The target was a short-chain dehydrogenase/reductase (SDR) from Actinomycetes.

Target sequence: MLFSPRPSLSWIKPVLDTEASDLADALALNVIAAAAAVRAVLPEMRRHRRGSLLFTTGGAAVEPHRDRAASAIAYAAESAYVRMLHDALADQGVHAAQVTVVGPLGPGARHEPDAVAQQLWRLHTERDQSLVVLR

Starting nanobody sequence: QVQLQESGGGLVQAGGSLRLSCAASGTIDSINIMGWYRQAPGKEREFVAAIARDGETTYADSVKGRFTISRDNAKNTVYLQMNSLKPEDTAVYYCAVNTSPYYIDLEFDYWGQGTQVTVSS

The two are predicted to dock like this:
């Protein structure tokens, strides 16, 4: 499973302008939807003792930006969730891991799509880390 | 790479209007988000407004109802219509863009040099 939702443009605002509904929406996208997706796929993975739960998180999780408070908080919460999944599933043949991408992703951007894909593939195949931060 | 050229700054009386423009040039396959920031003397840079390629917009609360952001995708140009200007709007205004066609974080990766806006009382 690969979980990589996009943040809303409406969450770019000063932290002092950020409303409780912005936080609720960001948590729904990054944490609640992640948990629902895991619940949907995990029973089969556990039955076969084989699977990968791969997540992408934004750099705001590690370098919080005051104009991206909702994303920063939601990514930090998602990151904590993935770490708990990793520890809980380690002896069940299921690997939970994340790639945190700091900065823009795309052709010609700081992070090329192929480079991010290679990190996700390495986490899937080597199963030795729960977190890689791409700076 | 991408270069940003702001224009349209100047001196205006309180209650007046200005229209800022920013044209992007260089190696441009995609500009996802275009936006405006401002920095007043002795203050940190603050968000003003942003617009996505599909026309979705967001504004800081301090400018809602007074400022309108728009873009011309064919010209890779973003505009900021500033109405009902107040002395507290006095700042250097910076254009910024996110060039990622797929992004996990909404970080702006290219910035302009800035244009001065001064609102006198």
């Amino acid at each position: 499973m690969l979980f990589s939702p996009r943040p809303s443009l409406s969450w770019i605002k000063p932290v002092l302008d950020t409303e409780a509904s912005d936080l609720a929406d960001a948590l729904a996208l990054n944490v609640i939807a992640a948990a629902a997706a895991v619940r949907a796929v995990l029973p089969e993975m556990r039955r076969h003792r084989r699977g990968s739960l791969l997540f992408t998180t934004g750099g705001a999780a590690v370098e919080p930006h005051r104009d991206r408070a909702a994303s920063a908080i939601a990514y930090a919460a998602e990151s904590a969730y993935v770490r708990m999944l990793h520890d809980a599933l380690a002896d069940q043949g299921v690997h939970a891991a994340q790639v945190t991408v700091v900065g823009p992703l795309g052709p010609g951007a700081r992070h090329e799509p192929d480079a991010v894909a290679q990190q996700l593939w390495r986490l899937h195949t080597e199963r030795d880390q729960s977190l890689v931060v791409l700076r | 790479q991408v270069q940003l050229q702001e224009s349209g700054g100047g001196l205006v009386q309180a209650g007046g209007s200005l229209r800022l423009s920013c044209a992007a040039s260089g190696t441009i396959d995609s500009i996802n988000i275009m936006g405006w920031y401002r920095q007043a003397p002795g203050k940190e840079r603050e968000f003003v407004a942003a617009i996505a390629r599909d026309g979705e917009t967001t504004y800081a609360d301090s400018v809602k109802g007074r400022f309108t952001i728009s873009r011309d995708n064919a010209k890779n140009t973003v505009y900021l219509q500033m109405n009902s200007l107040k002395p507290e709007d006095t700042a250097v205004y910076y254009c910024a863009v996110n060039t990622s066609p797929y992004y996990i974080d909404l970080e702006f990766d290219y910035w302009g040099q800035g244009t001065q806006v001064t609102v006198s009382s």

All structures and outcomes described here are computed predictions, untested by experiment.

## Mutant 1: I104L and L106F

In the binder's CDR3, Ile104 lay against target Thr56, Thr57, Val101 and Leu105, while Leu106 touched target Pro7 and Ile12. The mutant outperformed the starting design in silico and became the reference, the design on which further swaps were made and judged. Leu104 kept the same partners, and Phe106 additionally reached target Ser8 and Leu9. The ring's broader coverage may explain the gain, although neither swap was tried alone.

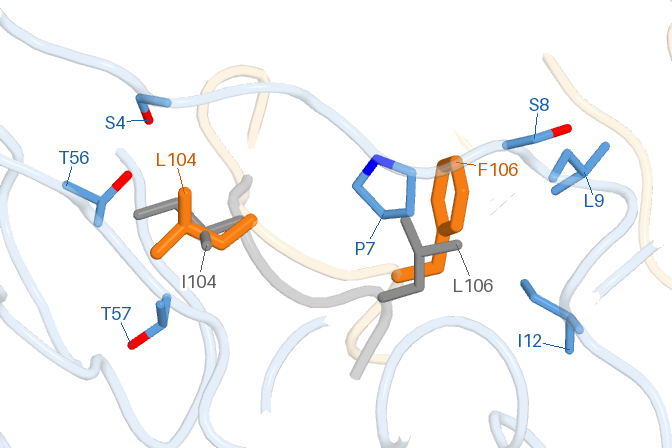
I104L and L106F near target Pro7, Leu9, Thr56 and Thr57, with old side chains gray, new ones orange and target residues blue. The close-ups each come from a single predicted structure, whose polar contacts are dashed; only those that persist from model to model count as bonds in the text.

## Mutant 2: Y103F

Tyr103 in CDR3 rested against target Arg6 and hydrogen-bonded to it. Predicted binding was essentially unchanged, and the reference stayed. Phe103 lost the bond but touched target Arg6 and Pro7, suggesting that the hydroxyl was dispensable.

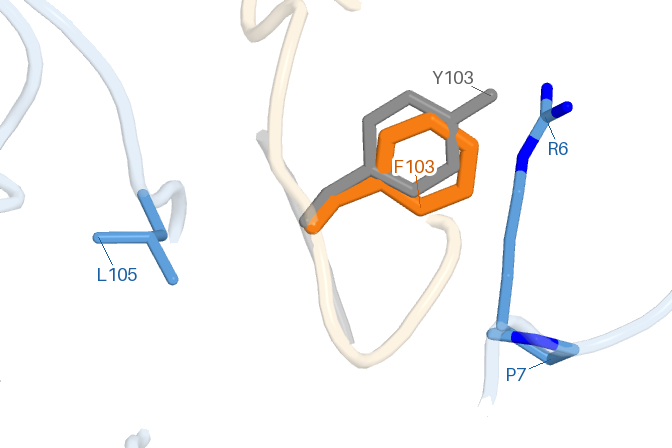
Y103F beside target Arg6, Pro7 and Leu105.

## Mutant 3: L104V and D105E

Binder Leu104 contacted target Thr56, Thr57, Val101 and Leu105; its neighbor Asp105 formed a salt bridge with target Arg68 and a hydrogen bond with Ser71. The pair was predicted to be harmful and was dropped. Val104 gained target Gly58 but lost Thr56 and Leu105, while Glu105 bonded instead to the backbone of target Gly59 and Ala60. Either the shorter hydrophobic reach or the missing salt bridge could have been responsible.

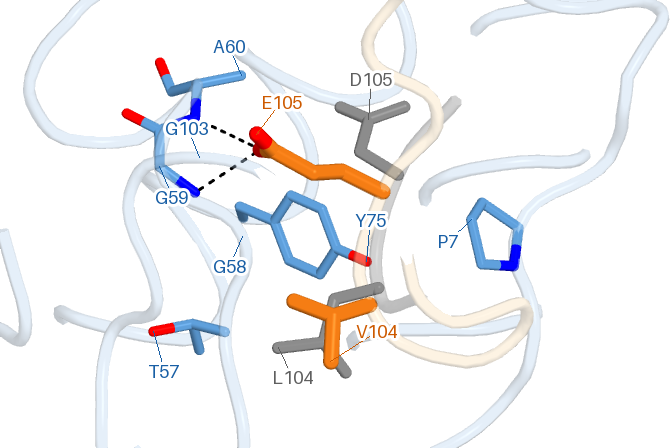
L104V and D105E among target Thr57, Gly58, Gly59, Ala60 and Tyr75.

## Mutant 4: A52S

Ala52 in CDR2 only grazed target Leu9. The swap was predicted to be harmless but offered no advantage and was not kept. Serine made equally marginal contact, apparently finding no use for its hydroxyl.

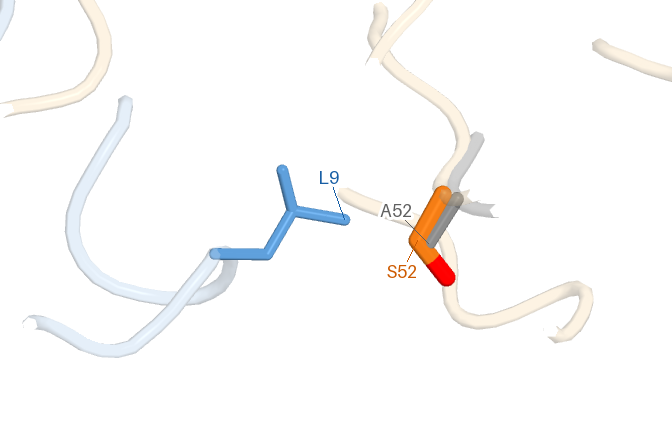
A52S near target Leu9.

## Mutant 5: Y102N and D105N

In CDR3, Tyr102 leaned on target Pro107, and Asp105 engaged target Arg68 and Ser71. This mutant underperformed the reference in silico and was discarded. Asn102 scarcely reached the target, while Asn105 bonded to the backbone of target Gly59, Val101 and Gly103. Those bonds seemingly could not offset losing the aromatic ring, the negative charge or both.

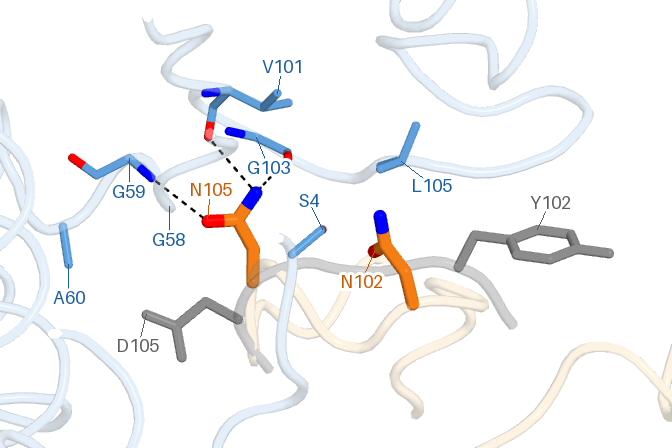
Y102N and D105N with target Gly59, Val101, Gly103 and Leu105.

## Mutant 6: E107Y

Glu107 in CDR3 sat against target Gly103. The mutant performed about as well as the reference in silico, so glutamate stayed. Tyr107 bonded to the backbone of target Gly103 and reached Pro104, but binder Asp109 lost its own contact with that proline, perhaps cancelling the benefit.

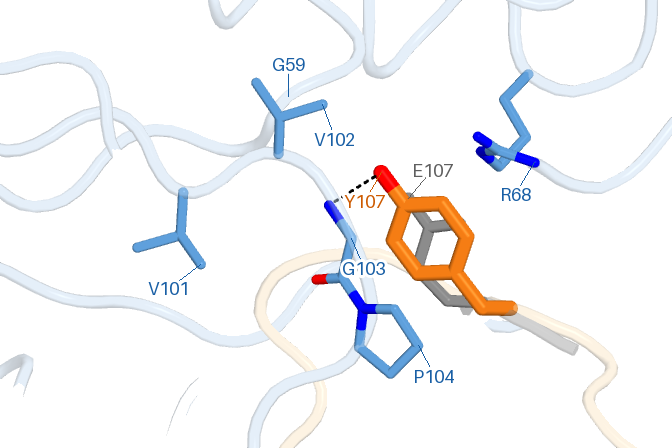
E107Y near target Arg68, Gly103 and Pro104.

## Mutant 7: D109Y

Asp109, late in CDR3, touched target Pro104. Predicted binding was improved, and this mutant became the reference. Tyr109 lay across target Gly103 and Pro104 and hydrogen-bonded to the glycine's backbone. Aromatic rings pair well with proline, and this fit probably outweighed the contacts lost at binder Phe47 and Thr58.

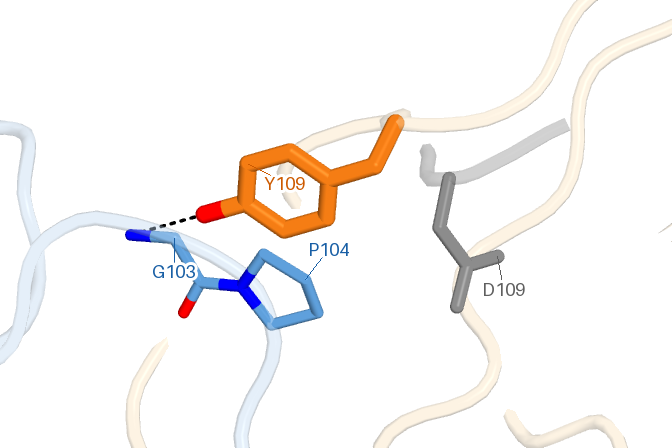
D109Y beside target Gly103 and Pro104.

## Mutant 8: S100R

Ser100 in CDR3 hydrogen-bonded to the backbone of target Leu105. Arginine sharply reduced predicted binding and was rejected. It lost that bond and merely brushed target Pro107, while binder Phe106 lost a backbone hydrogen bond to target Arg68. A long, charged side chain probably prevented close approach to the target loop.

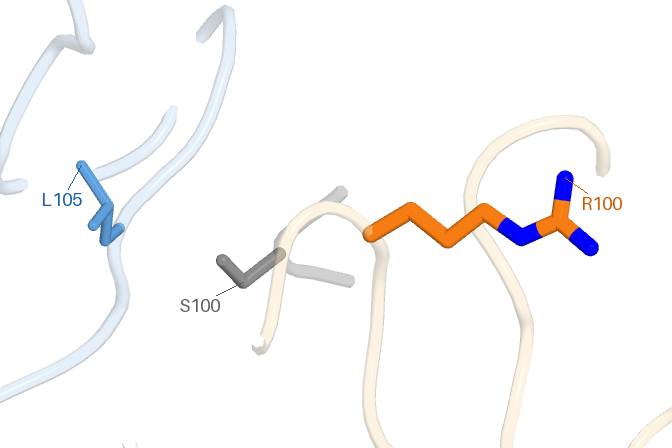
S100R next to target Leu105.

## Mutant 9: E56F and S100Y

Glu56 in CDR2 formed a salt bridge with target Arg6 and touched Leu9; binder Ser100 held the backbone of target Leu105. The combination was predicted to be very harmful, and neither swap was kept. Phe56 contacted target Leu9 and Ser10 but gave up the salt bridge, and Tyr100 only skimmed target Leu105 through Pro107. As with arginine, bulk at position 100 was a plausible cause, though the lost charge pair may have contributed.

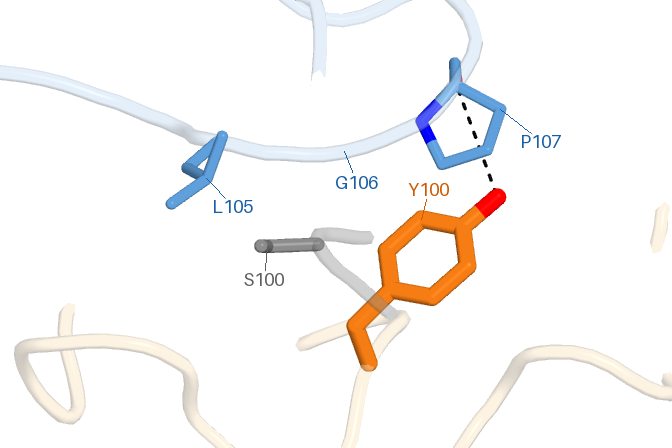
S100Y alongside target Leu105, Gly106 and Pro107.

## Mutant 10: I51M and Y103M

Ile51 in CDR2 had little contact with target Leu9, while binder Tyr103 rested on target Arg6. Predicted binding was reduced, leaving the reference in place. Met51 remained peripheral, and Met103 made only glancing contact with target Pro5, Arg6 and Pro7. A flat ring may suit the arginine better, but an effect of Met51 on the nanobody's fold could not be excluded.

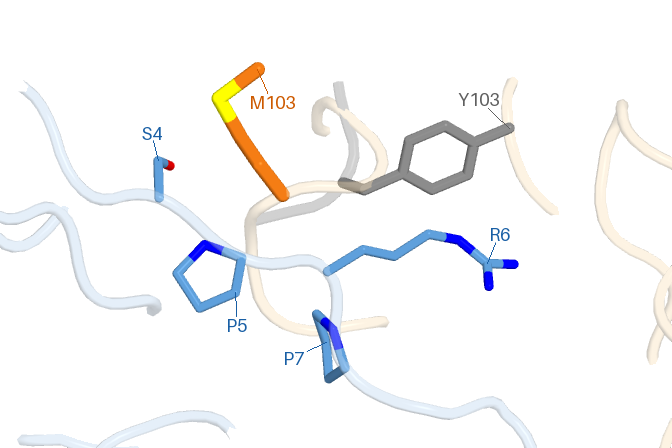
Y103M near target Pro5, Arg6 and Pro7.

## Mutant 11: I33S and T58D

Ile33 in CDR1 and Thr58 in CDR2 both contacted target Leu9. The mutant greatly underperformed in silico and was dropped. It could not be placed reliably on the target, so its contacts were unknown. Removing hydrophobic surface or adding charge beside the leucine may have disrupted that patch.

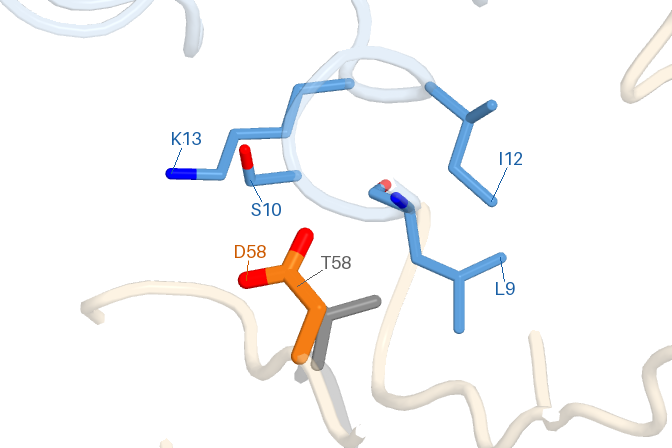
T58D with target Leu9, Ser10, Ile12 and Lys13.

## Mutant 12: Y103F

This swap recurred in a reference now carrying Tyr109, with binder Tyr103 still against target Arg6. Once more it was predicted to be harmless, without being adopted. Phe103 preserved the contact, consistent with the ring mattering more than the hydroxyl.

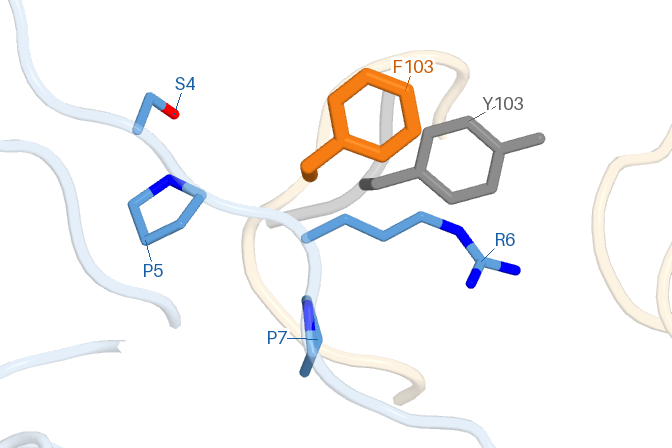
Y103F beside target Ser4, Pro5, Arg6 and Pro7.

## Mutant 13: T58N and Y102F

Binder Thr58 touched target Leu9, whereas binder Tyr102 by now had no stable partner. The mutant outperformed the reference in silico and replaced it. Asn58 contacted target Leu9 and Ser10 and bonded to the backbone of Leu9 and Ile12, while Phe102 settled against target Leu105. A neutral amide suits exposed backbone and a nonpolar ring suits leucine, so either swap could have helped.

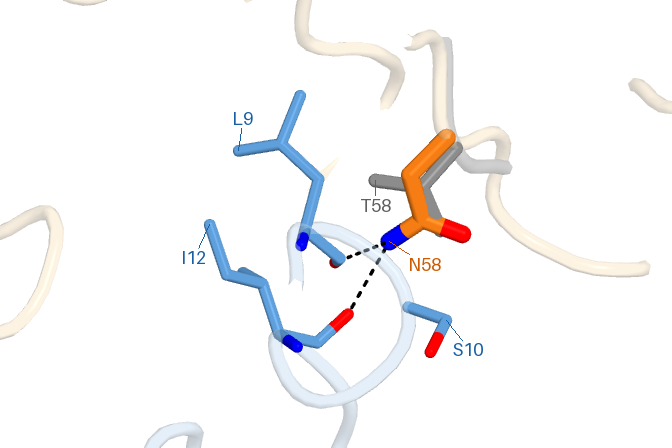
T58N beside target Leu9, Ser10 and Ile12.

## Mutant 14: I28V

Ile28 in CDR1 made no lasting contact with the target. Shortening it was predicted to be harmful, so isoleucine was retained. Val28 also lacked a partner, leaving no direct explanation. Contacts shifted elsewhere, including the loss of one between binder Asp29 and target Pro107, which suggested an indirect effect on loop shape.

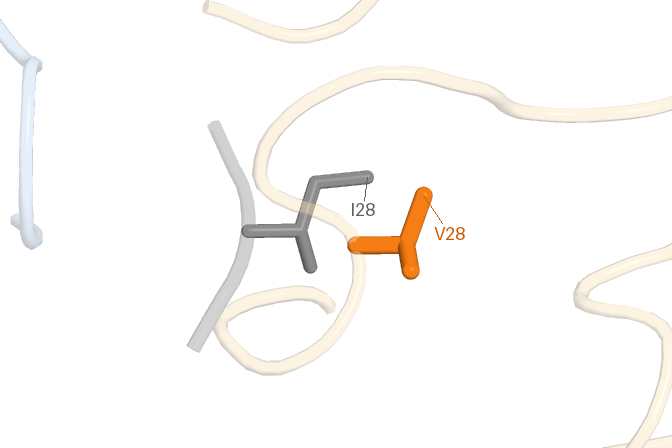
I28V, with no target residue near enough to draw.

## Mutant 15: D29K and I33K

In CDR1, Asp29 lay against target Pro107 and Ile33 against target Leu9. Predicted binding was severely reduced, and the reference stood. No dependable bound arrangement emerged. Both mutants that replaced Ile33 with a polar residue behaved this way, suggesting a need for hydrophobicity there, although each carried a second swap.

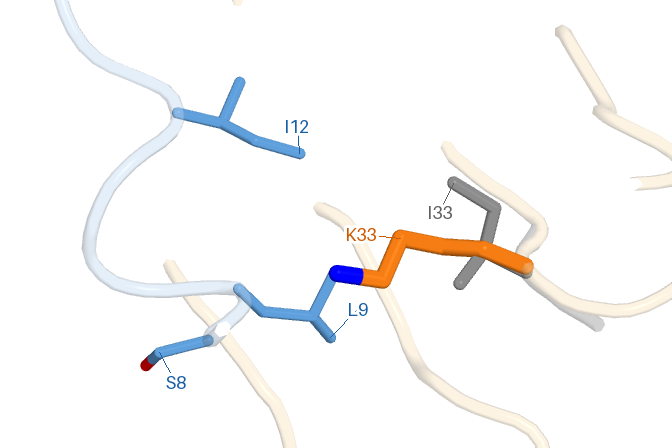
I33K overlaid on the earlier design's pose, near target Ser8, Leu9 and Ile12.

## Final design and target preferences

The best design was mutant 13, carrying T58N, Y102F, I104L, L106F and D109Y. It far outperformed the starting nanobody in silico, with moderate confidence in its modelled interface.

Final sequence: QVQLQESGGGLVQAGGSLRLSCAASGTIDSINIMGWYRQAPGKEREFVAAIARDGETNYADSVKGRFTISRDNAKNTVYLQMNSLKPEDTAVYYCAVNTSPFYLDFEFYYWGQGTQVTVSS

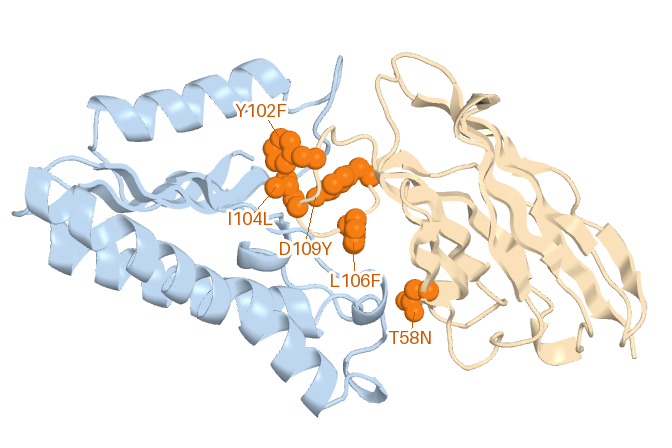
The final complex, with the target pale blue, the binder pale orange and side chains differing from the start as orange spheres.

The predictions favored a binder that gripped the target's Arg6–Ile12 segment with hydrophobic Ile33, neutral, hydrogen-bonding Asn58, acidic Glu56 and aromatic rings at 103 and 106. Along the target's Gly103–Pro107 loop, they favored small Ser100, nonpolar Phe102 and Tyr109, the only retained swap tested alone. Binder Leu104 covered target Thr56, Thr57 and Val101. Aspartate remained preferred at binder position 105, although Glu107 supplied the final salt bridge to target Arg68.

The predictions argued against bulk at binder position 100 and against shortening Ile28. Less certainly, because the swaps came in pairs, they disfavored polar residues at 33, negative charge at 58, valine at 104, replacing Glu56 or Asp105, and removing the rings at 102 or 103.